# Antibody Fv substitutions against Staphylococcus aureus ribosomal protein S2

The target, from 30S ribosomal protein S2: MAQSSGFQGLAGPRGAPDDLKKLTGVSGAIEKKFNDLGIFHYWQLAELNHDTAHQIGEEVGLPSRADGWVAQAKAMTAEAE

The starting Fv: VH: EVQLQQSGAELVRPGALVKLSCKASGFTITRNYIHWVKQRPEQGLEWIGRILPRLSITIYDPKFQGKASITADTSSNTAYLQLSSLTSEDTAVYYCARSGEYIDYRVMDYWGQGTSVTVSS VL: DIQMTQSPASLSVSVGETVTITCRASENINKELAWYQQKQGKSPQLLVYAASKLLDGVPSRFSGSGSGTQYSLKINSLQSEDFGNYYCQHTDQYTPPTFGGGTKLEIK

This is the structural model for those sequences.
């Protein structure tokens, strides 16, 4: 059952990239995989719907559930305003 | 044997739209990025963008935003490049190419044979 | 964007000679660089990745080197099948990949 996410990543960060390793379970290797998908900032993760977040988490090998790291990303995004 | 087979040459009018295909064999595109690269003699090689077909995640060079649309169909193991609002500047050879985790997601280890697009009034 | 400046633009050499093609990045790319060969009328083919790692099946007369902003592709004992165009490409994780302008290697 293949579902298209339709997600469009960035060609590069807008300014300095966020430190995605601050999200639980995100190693340097996992951060690199996020960056390969064009994900550099917490706000990009915070905007993901549940199904897309789950699929991206599986793609990058993140051990925690997508609900957890998405919620962390939302909190990080709110703090940076 | 890994192969990327691209669709045939296109002769199109300005303002038209063209959709190029890139069919993979010897590997599945779902676990790999498929890139598109434009080549004109005076411009060399220009990276257009890439797709991760399993999730339809795309990244474009900003220069090609609005010009190019990259899609893929994992059931047919085929990636596509759509070019819109064609002008003479779009006359080029377009390559598809693969990258994967075995080397680097940004390094293109296998290339298709190229598709010539000629935009002629 | 990271600009890749490749030199020379063209080079005429004889079979058996050793050639060096250089590529300069506008920023440190930490050895995230690939080299491609494109023979007349053909698609590009990967030769080197990570600045110095030779793809399996590429003849050992090819070698890549460099660090920081300066990189080179060396071809020892040039063979007739080596003529064509050569391109470097940065593979930095934070920017779109860009290619050098190319080097045309011609037989003389």
């Amino acid at each position: 059952m293949a579902q298209s996410s339709g997600f469009q990543g960035l060609a590069g960060p807008r300014g300095a990239p966020d430190d995605l390793k601050k999200l639980t379970g995100v190693s340097g290797a996992i951060e690199k995989k996020f960056n390969d998908l064009g994900i550099f900032h917490y706000w990009q993760l915070a905007e993901l719907n549940h199904d897309t977040a789950h699929q991206i988490g599986e793609e990058v090998g993140l051990p925690s559930r997508a609900d957890g790291w998405v919620a962390q990303a939302k909190a990080m995004t709110a703090e940076a305003e | 044997e890994v192969q990327l087979q691209q669709s045939g040459a296109e002769l199109v009018r300005p303002g038209a739209l063209v959709k190029l295909s890139c069919k993979a064999s010897g590997f599945t595109i779902t676990r790999n990025y498929i890139h598109w690269v434009k080549q004109r003699p005076e411009q060399g090689l220009e990276w257009i963008g890439r797709i991760l077909p399993r999730l339809s995640i795309t990244i474009y060079d900003p220069k090609f935003q609005g010009k190019a649309s990259i899609t893929a169909d994992t059931s047919s193991n085929t990636a596509y490049l759509q070019l819109s609002s064609l002008t003479s500047e779009d006359t080029a050879v377009y390559y598809c190419a693969r990258s994967g985790e075995y080397i680097d997601y940004r390094v293109m280890d296998y290339w298709g044979q190229g598709t010539s697009v000629t935009v002629s009034s | 964007d990271i600009q890749m400046t490749q030199s020379p633009a063209s080079l005429s050499v004889s079979v058996g000679e050793t050639v060096t093609i250089t590529c300069r990045a506008s920023e440190n790319i930490n050895k995230e660089l690939a080299w491609y060969q494109q023979k007349q009328g053909k698609s590009p083919q990967l030769l080197v990745y990570a600045a110095s790692k030779l793809l399996d099946g590429v003849p050992s007369r090819f070698s890549g080197s460099g660090s920081g902003t300066q990189y080179s592709l060396k071809i020892n004992s040039l063979q007739s099948e080596d003529f064509g165009n050569y391109y470097c490409q940065h593979t930095d994780q934070y920017t779109p990949p860009t290619f050098g302008g190319g080097t045309k290697l011609e037989i003389k």

The site combines the target's N-terminal loop, a helical stretch around Asp36 and Leu37, and another from Gln55 to Glu59. Binder residues are marked HC (heavy chain) or LC (light chain) and numbered sequentially along each chain; unmarked residues are the target's.

All structures and binding outcomes here are computer predictions, not measurements. Each trial is compared with the parent sequence, meaning the best design up to that point.

## CDR-H3 and CDR-H2 around Asp36

In the first trial, the binder carrying HC Arg106Lys is predicted to match the parent sequence in binding the target. The CDR-H3 arginine forms a salt bridge with Asp36 but also sits near the positive Lys32. Lysine only grazes Asp36, so losing an attraction and a repulsion together may roughly cancel out. Arginine stays.

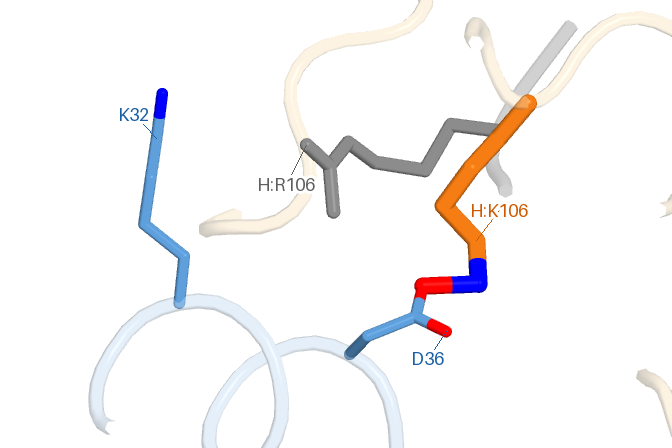
HC Arg106Lys beside Lys32 and Asp36, with the old side chain gray, the new one orange and target residues blue. The close-ups each come from a single predicted structure, whose polar contacts are dashed; only those that persist from model to model count as bonds in the text.

For HC Tyr105Trp, one position earlier, the computed verdict is neutral for binding. Both aromatic side chains rest against Asp36, and the larger one finds no new partner. Elsewhere, the HC Leu55 backbone loses a hydrogen bond to Ser5. Extra ring surface appears to offer little here, and the substitution is dropped.

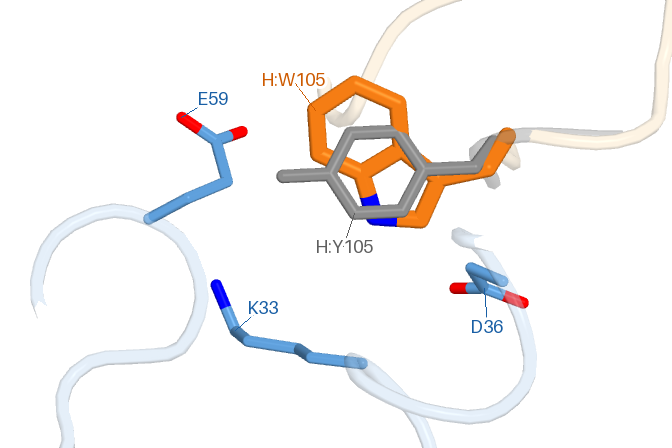
HC Tyr105Trp with Lys33, Asp36 and Glu59.

HC Arg50Thr, in CDR-H2, comes up as a predicted affinity loss. Arginine donates a hydrogen bond to the backbone of Asp36, whereas threonine, probably too short to reach, makes no stable target contact. The surrounding contacts shift, with gains along the N-terminal loop and losses at Ser5, Ile56 and Glu59. The parent sequence keeps its arginine.

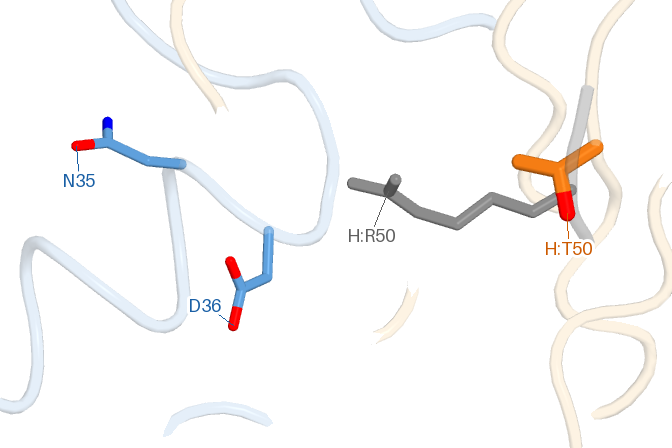
HC Arg50Thr near Asn35 and Asp36.

The binder carrying both HC Ile59Met and HC Tyr105Asn is expected to underperform the parent sequence. The branched CDR-H2 isoleucine lies against Gly9, Ala11, Leu37 and Gly38, bridging two parts of the target, while methionine packs against just Leu10 and Ala11. HC Asn105 trades packing on Asp36 for a hydrogen bond to it. Losing the bridge is a plausible cost, but the trial cannot separate the substitutions, and neither is kept.

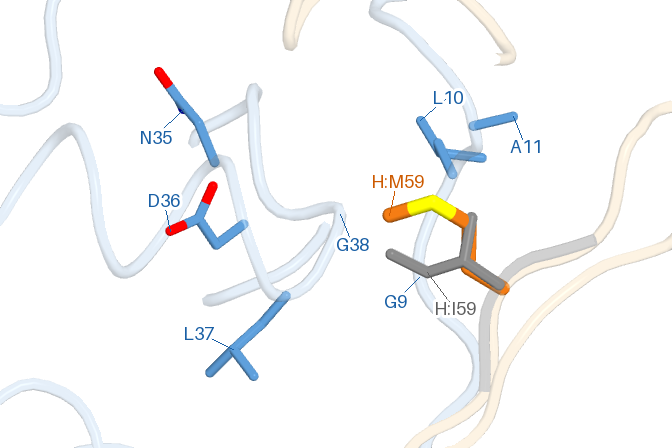
HC Ile59Met among Gly9, Leu10, Ala11 and Asn35 through Gly38.

With HC Arg50Ile and HC Leu55Val together, the modelled verdict is destabilizing for binding. Isoleucine cannot supply arginine's hydrogen bond to Asp36, and HC Tyr33 loses its own bond to that backbone. The shorter valine still touches Gln55 but gives up leucine's packing on Glu59 and the backbone's bonds to Ser5. HC Arg54 gains a salt bridge with Glu58, apparently without making up the difference. Either substitution could be responsible, and both are discarded.

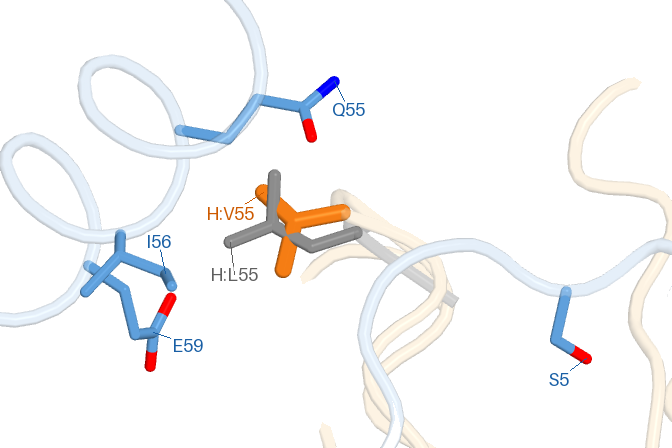
HC Leu55Val with Ser5, Gln55, Ile56 and Glu59.

## The N-terminal loop and Leu37

LC Thr95Ser, in CDR-L3, registers as a predicted affinity gain. Threonine only brushes Ala11, and serine brushes Ala11 and Gly12, while the HC Leu55 backbone loses a hydrogen bond to Ser5. These contacts do not explain the improvement. The variant becomes the parent sequence.

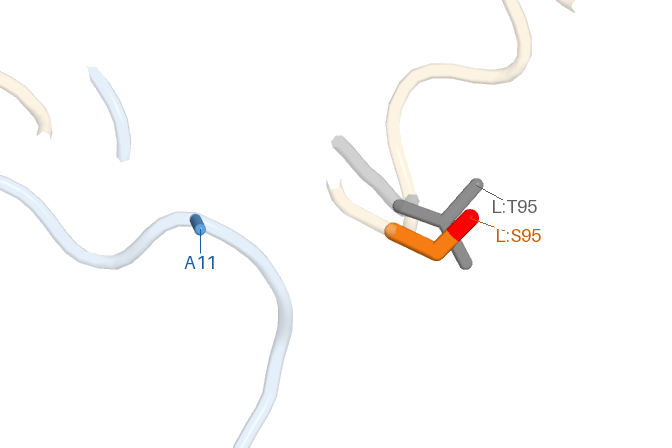
LC Thr95Ser next to Ala11.

The binder carrying HC Tyr33Trp and HC Ser56Asn is predicted to outperform that parent sequence. In CDR-H1, tryptophan replaces tyrosine's hydrogen bond to the Asp36 backbone with packing on Leu37, a natural partner for a broad aromatic ring. In CDR-H2, serine had only light contact with Ser4, Gly6 and Phe7, whereas asparagine settles against Gly6 and pairs backbone to backbone with Phe7. Some packing on Ile56 and Glu59 disappears elsewhere. The credit cannot be divided, and both substitutions carry forward.

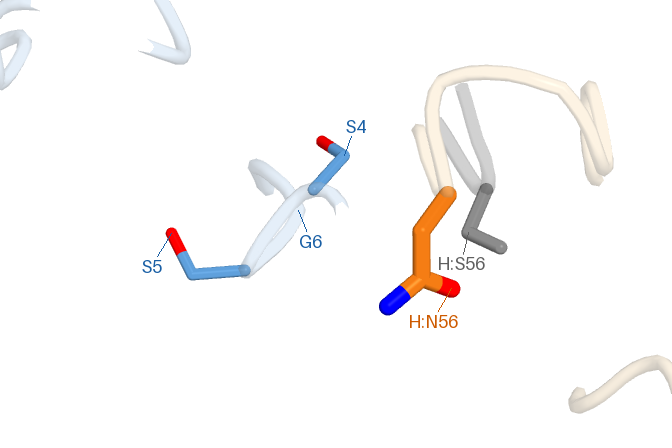
HC Ser56Asn alongside Ser4, Ser5 and Gly6.

For the reversions HC Asn56Ser and LC Ser95Thr, the computed verdict is destabilizing for binding. Serine retains the backbone bond to Phe7 but loses the packing on Gly6, so that bond does not require asparagine. Both residues at LC position 95 lightly touch Ala11 and Gly12. HC Trp33 alone therefore falls short of the three substitutions together, though the cost of each reversion is unknown. The parent sequence stands.

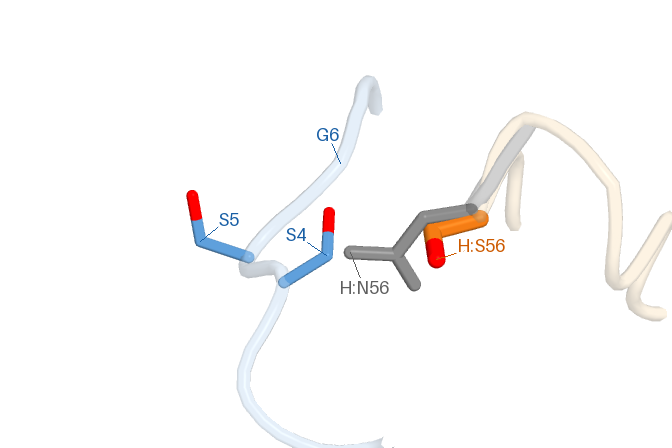
HC Asn56Ser alongside Ser4, Ser5 and Gly6.

HC Ile57Lys comes up as a large predicted affinity loss. This CDR-H2 isoleucine nestles against Phe7 and Leu37, two hydrophobic side chains. The lysine variant yields no reliable binding arrangement, so its contacts cannot be read. A likely explanation is the cost of forcing a charge into a greasy patch. Isoleucine remains.

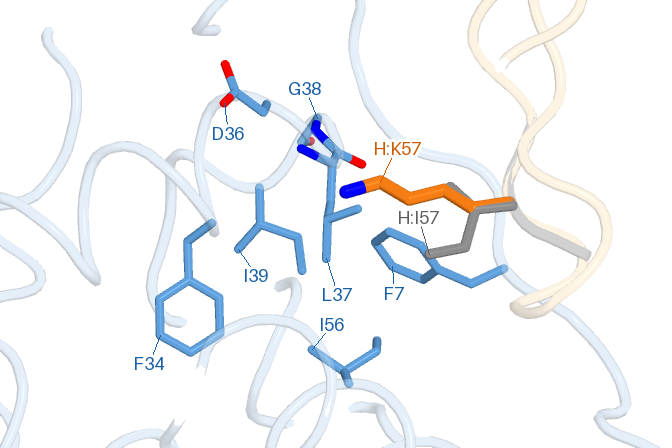
HC Ile57Lys laid onto the earlier design's pose, with Phe7, Phe34, Asp36 through Ile39, and Ile56.

## Asp36, Phe40 and their neighbours

The binder carrying HC Thr30Ser and LC Gln93Pro is expected to bind about as well as the parent sequence. Neither residue at HC position 30, in CDR-H1, keeps contact with the target. In CDR-L3, proline gives up glutamine's hydrogen bond to Asp36 and just skims Ala11 and Phe40. HC Tyr105 picks up a hydrogen bond to Asp36, which may compensate. Neither substitution is adopted.

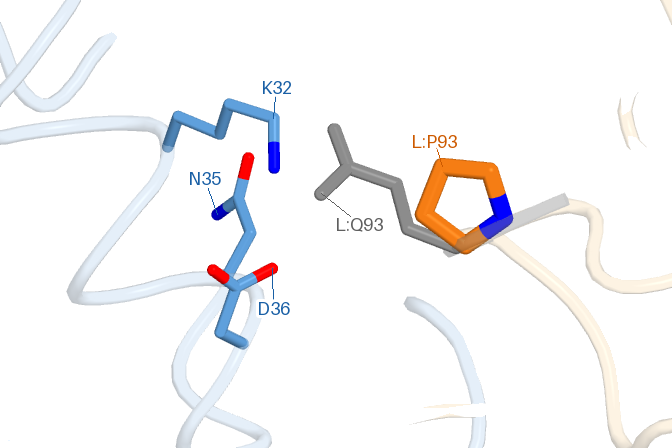
LC Gln93Pro near Lys32, Asn35 and Asp36.

For HC Tyr105Pro, the modelled verdict is stabilizing for binding. Proline packs against Asp36 as tyrosine did, and LC Gln93 loses its hydrogen bond to that residue, so the contacts offer no clear reason. Proline restricts the backbone and might hold CDR-H3 in a favorable shape, which would fit with tryptophan's extra bulk having added nothing. HC Pro105 joins the parent sequence.

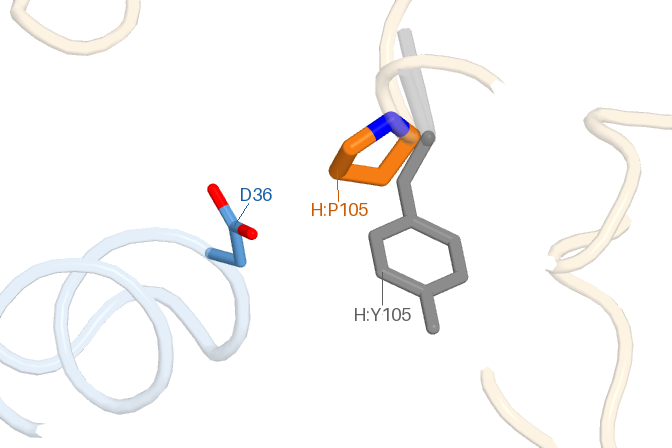
HC Tyr105Pro against Asp36.

HC Gly100Asp with LC Gln93Pro registers as no real change in predicted affinity. HC position 100, in CDR-H3, has no lasting target contact as either residue. LC Gln93 now makes only glancing contacts, including Lys32, Asn35 and Asp36, and proline narrows these to Ala11 and Phe40. There seems to be little to lose at either position, and the pair is left out.

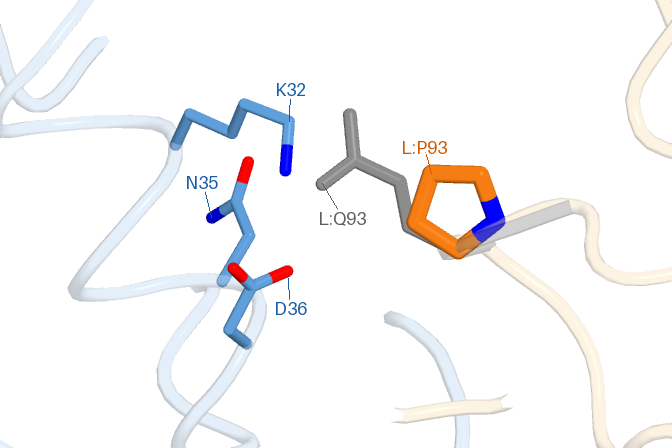
LC Gln93Pro with Lys32, Asn35 and Asp36.

The binder carrying HC Arg50Phe is predicted to underperform the parent sequence by a wide margin. Phenylalanine has no side-chain donor for the Asp36 backbone and scarcely meets that residue. HC Arg106 takes up a hydrogen bond to the same backbone, without rescuing the design. Threonine, isoleucine and phenylalanine all lose the bond from HC position 50, suggesting that it needs both reach and a donor. Arginine is retained.

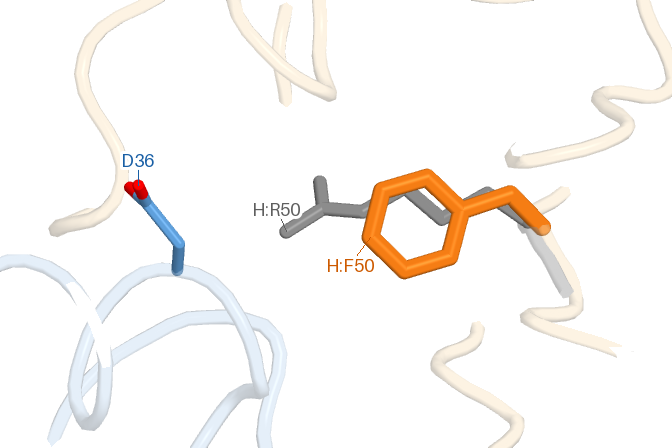
HC Arg50Phe beside Asp36.

For LC Tyr94Asn, in CDR-L3, the computed verdict is neutral for binding. Tyrosine lies against Pro13 and Phe40, while the smaller, polar asparagine keeps only Pro13. Next door, LC Gln93 gains a hydrogen bond to Asn35. The aromatic contact with Phe40 may be minor, or offset by that bond. Tyrosine stays.

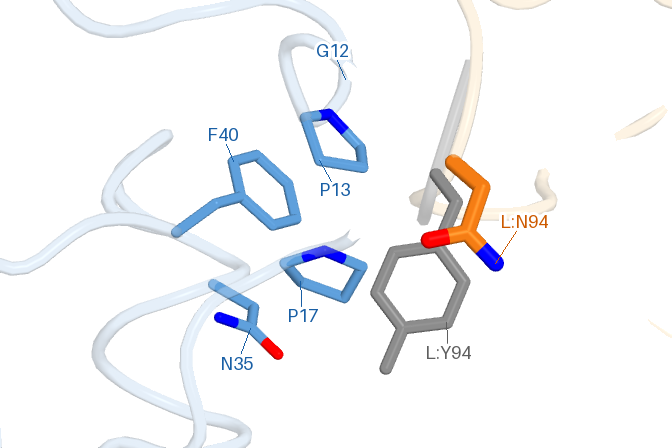
LC Tyr94Asn with Gly12, Pro13, Pro17, Asn35 and Phe40.

## CDR-H3 and the Glu59 edge

HC Gly100Asp with HC Glu101Lys leaves predicted affinity essentially unchanged. The pair adds one charge and reverses another, but neither position holds a target contact before or after. These side chains are probably too far from the target to matter, and the parent sequence is unchanged.

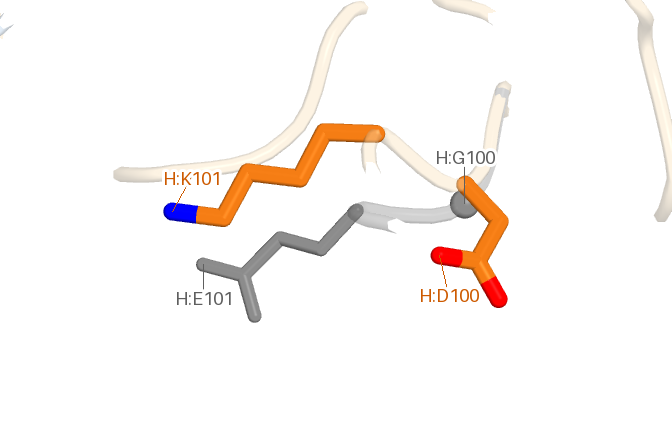
HC Glu101Lys and HC Gly100Asp, with no target residue close enough to draw.

The binder carrying HC Arg54Gln is expected to underperform the parent sequence. This CDR-H2 arginine forms a salt bridge with Glu59, which the shorter, uncharged glutamine hardly reaches. The acidic face of this helix seems to reward a long, positive side chain, so arginine is kept.

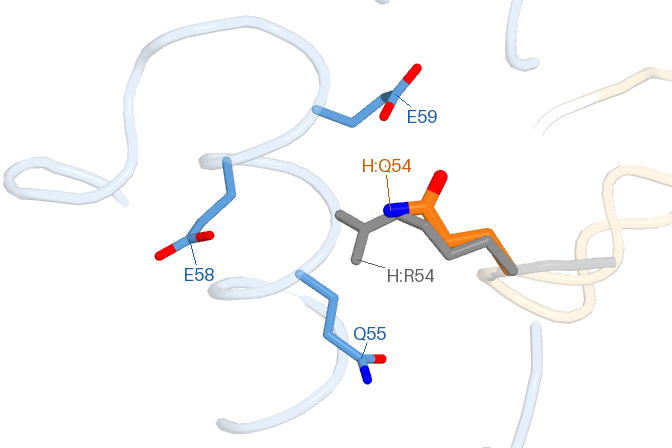
HC Arg54Gln facing Gln55, Glu58 and Glu59.

## The interface as a whole

The best design carries HC Tyr33Trp, HC Ser56Asn, HC Tyr105Pro and LC Thr95Ser. Its interface is confidently modelled, and it is predicted to bind far better than the starting Fv.

Its sequence: VH: EVQLQQSGAELVRPGALVKLSCKASGFTITRNWIHWVKQRPEQGLEWIGRILPRLNITIYDPKFQGKASITADTSSNTAYLQLSSLTSEDTAVYYCARSGEYIDPRVMDYWGQGTSVTVSS VL: DIQMTQSPASLSVSVGETVTITCRASENINKELAWYQQKQGKSPQLLVYAASKLLDGVPSRFSGSGSGTQYSLKINSLQSEDFGNYYCQHTDQYSPPTFGGGTKLEIK

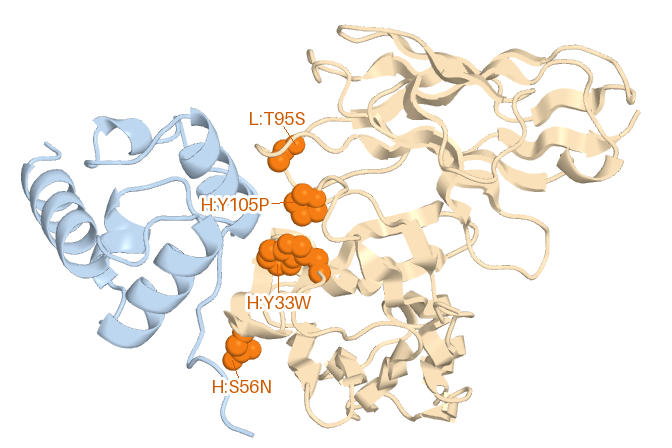
The final complex, with the target pale blue, the binder pale orange and side chains that differ from the start as orange spheres.

The predictions favor an interface built on CDR-H2. HC Ile57 supplies a hydrophobic side chain for Phe7 and Leu37, and HC Arg50 a long donor for the Asp36 backbone. HC Arg54 offers a positive charge to Glu59, which also pairs with HC Arg31 in the final model. The backbones of HC Asn56 and HC Thr58 hydrogen-bond along the N-terminal loop. Nonpolar packing by HC Leu55, HC Ile59 and HC Trp33 also looks useful, though none was changed on its own.

Outside that core, the predictions favor proline at HC position 105 and serine at LC position 95, for reasons the contacts leave open. HC positions 30, 100, 101 and 106 and LC positions 93 and 94 tolerate the replacements tried. The changes to avoid are a charge at HC position 57, a short or nonpolar side chain at HC position 50, and loss of the positive charge at HC position 54.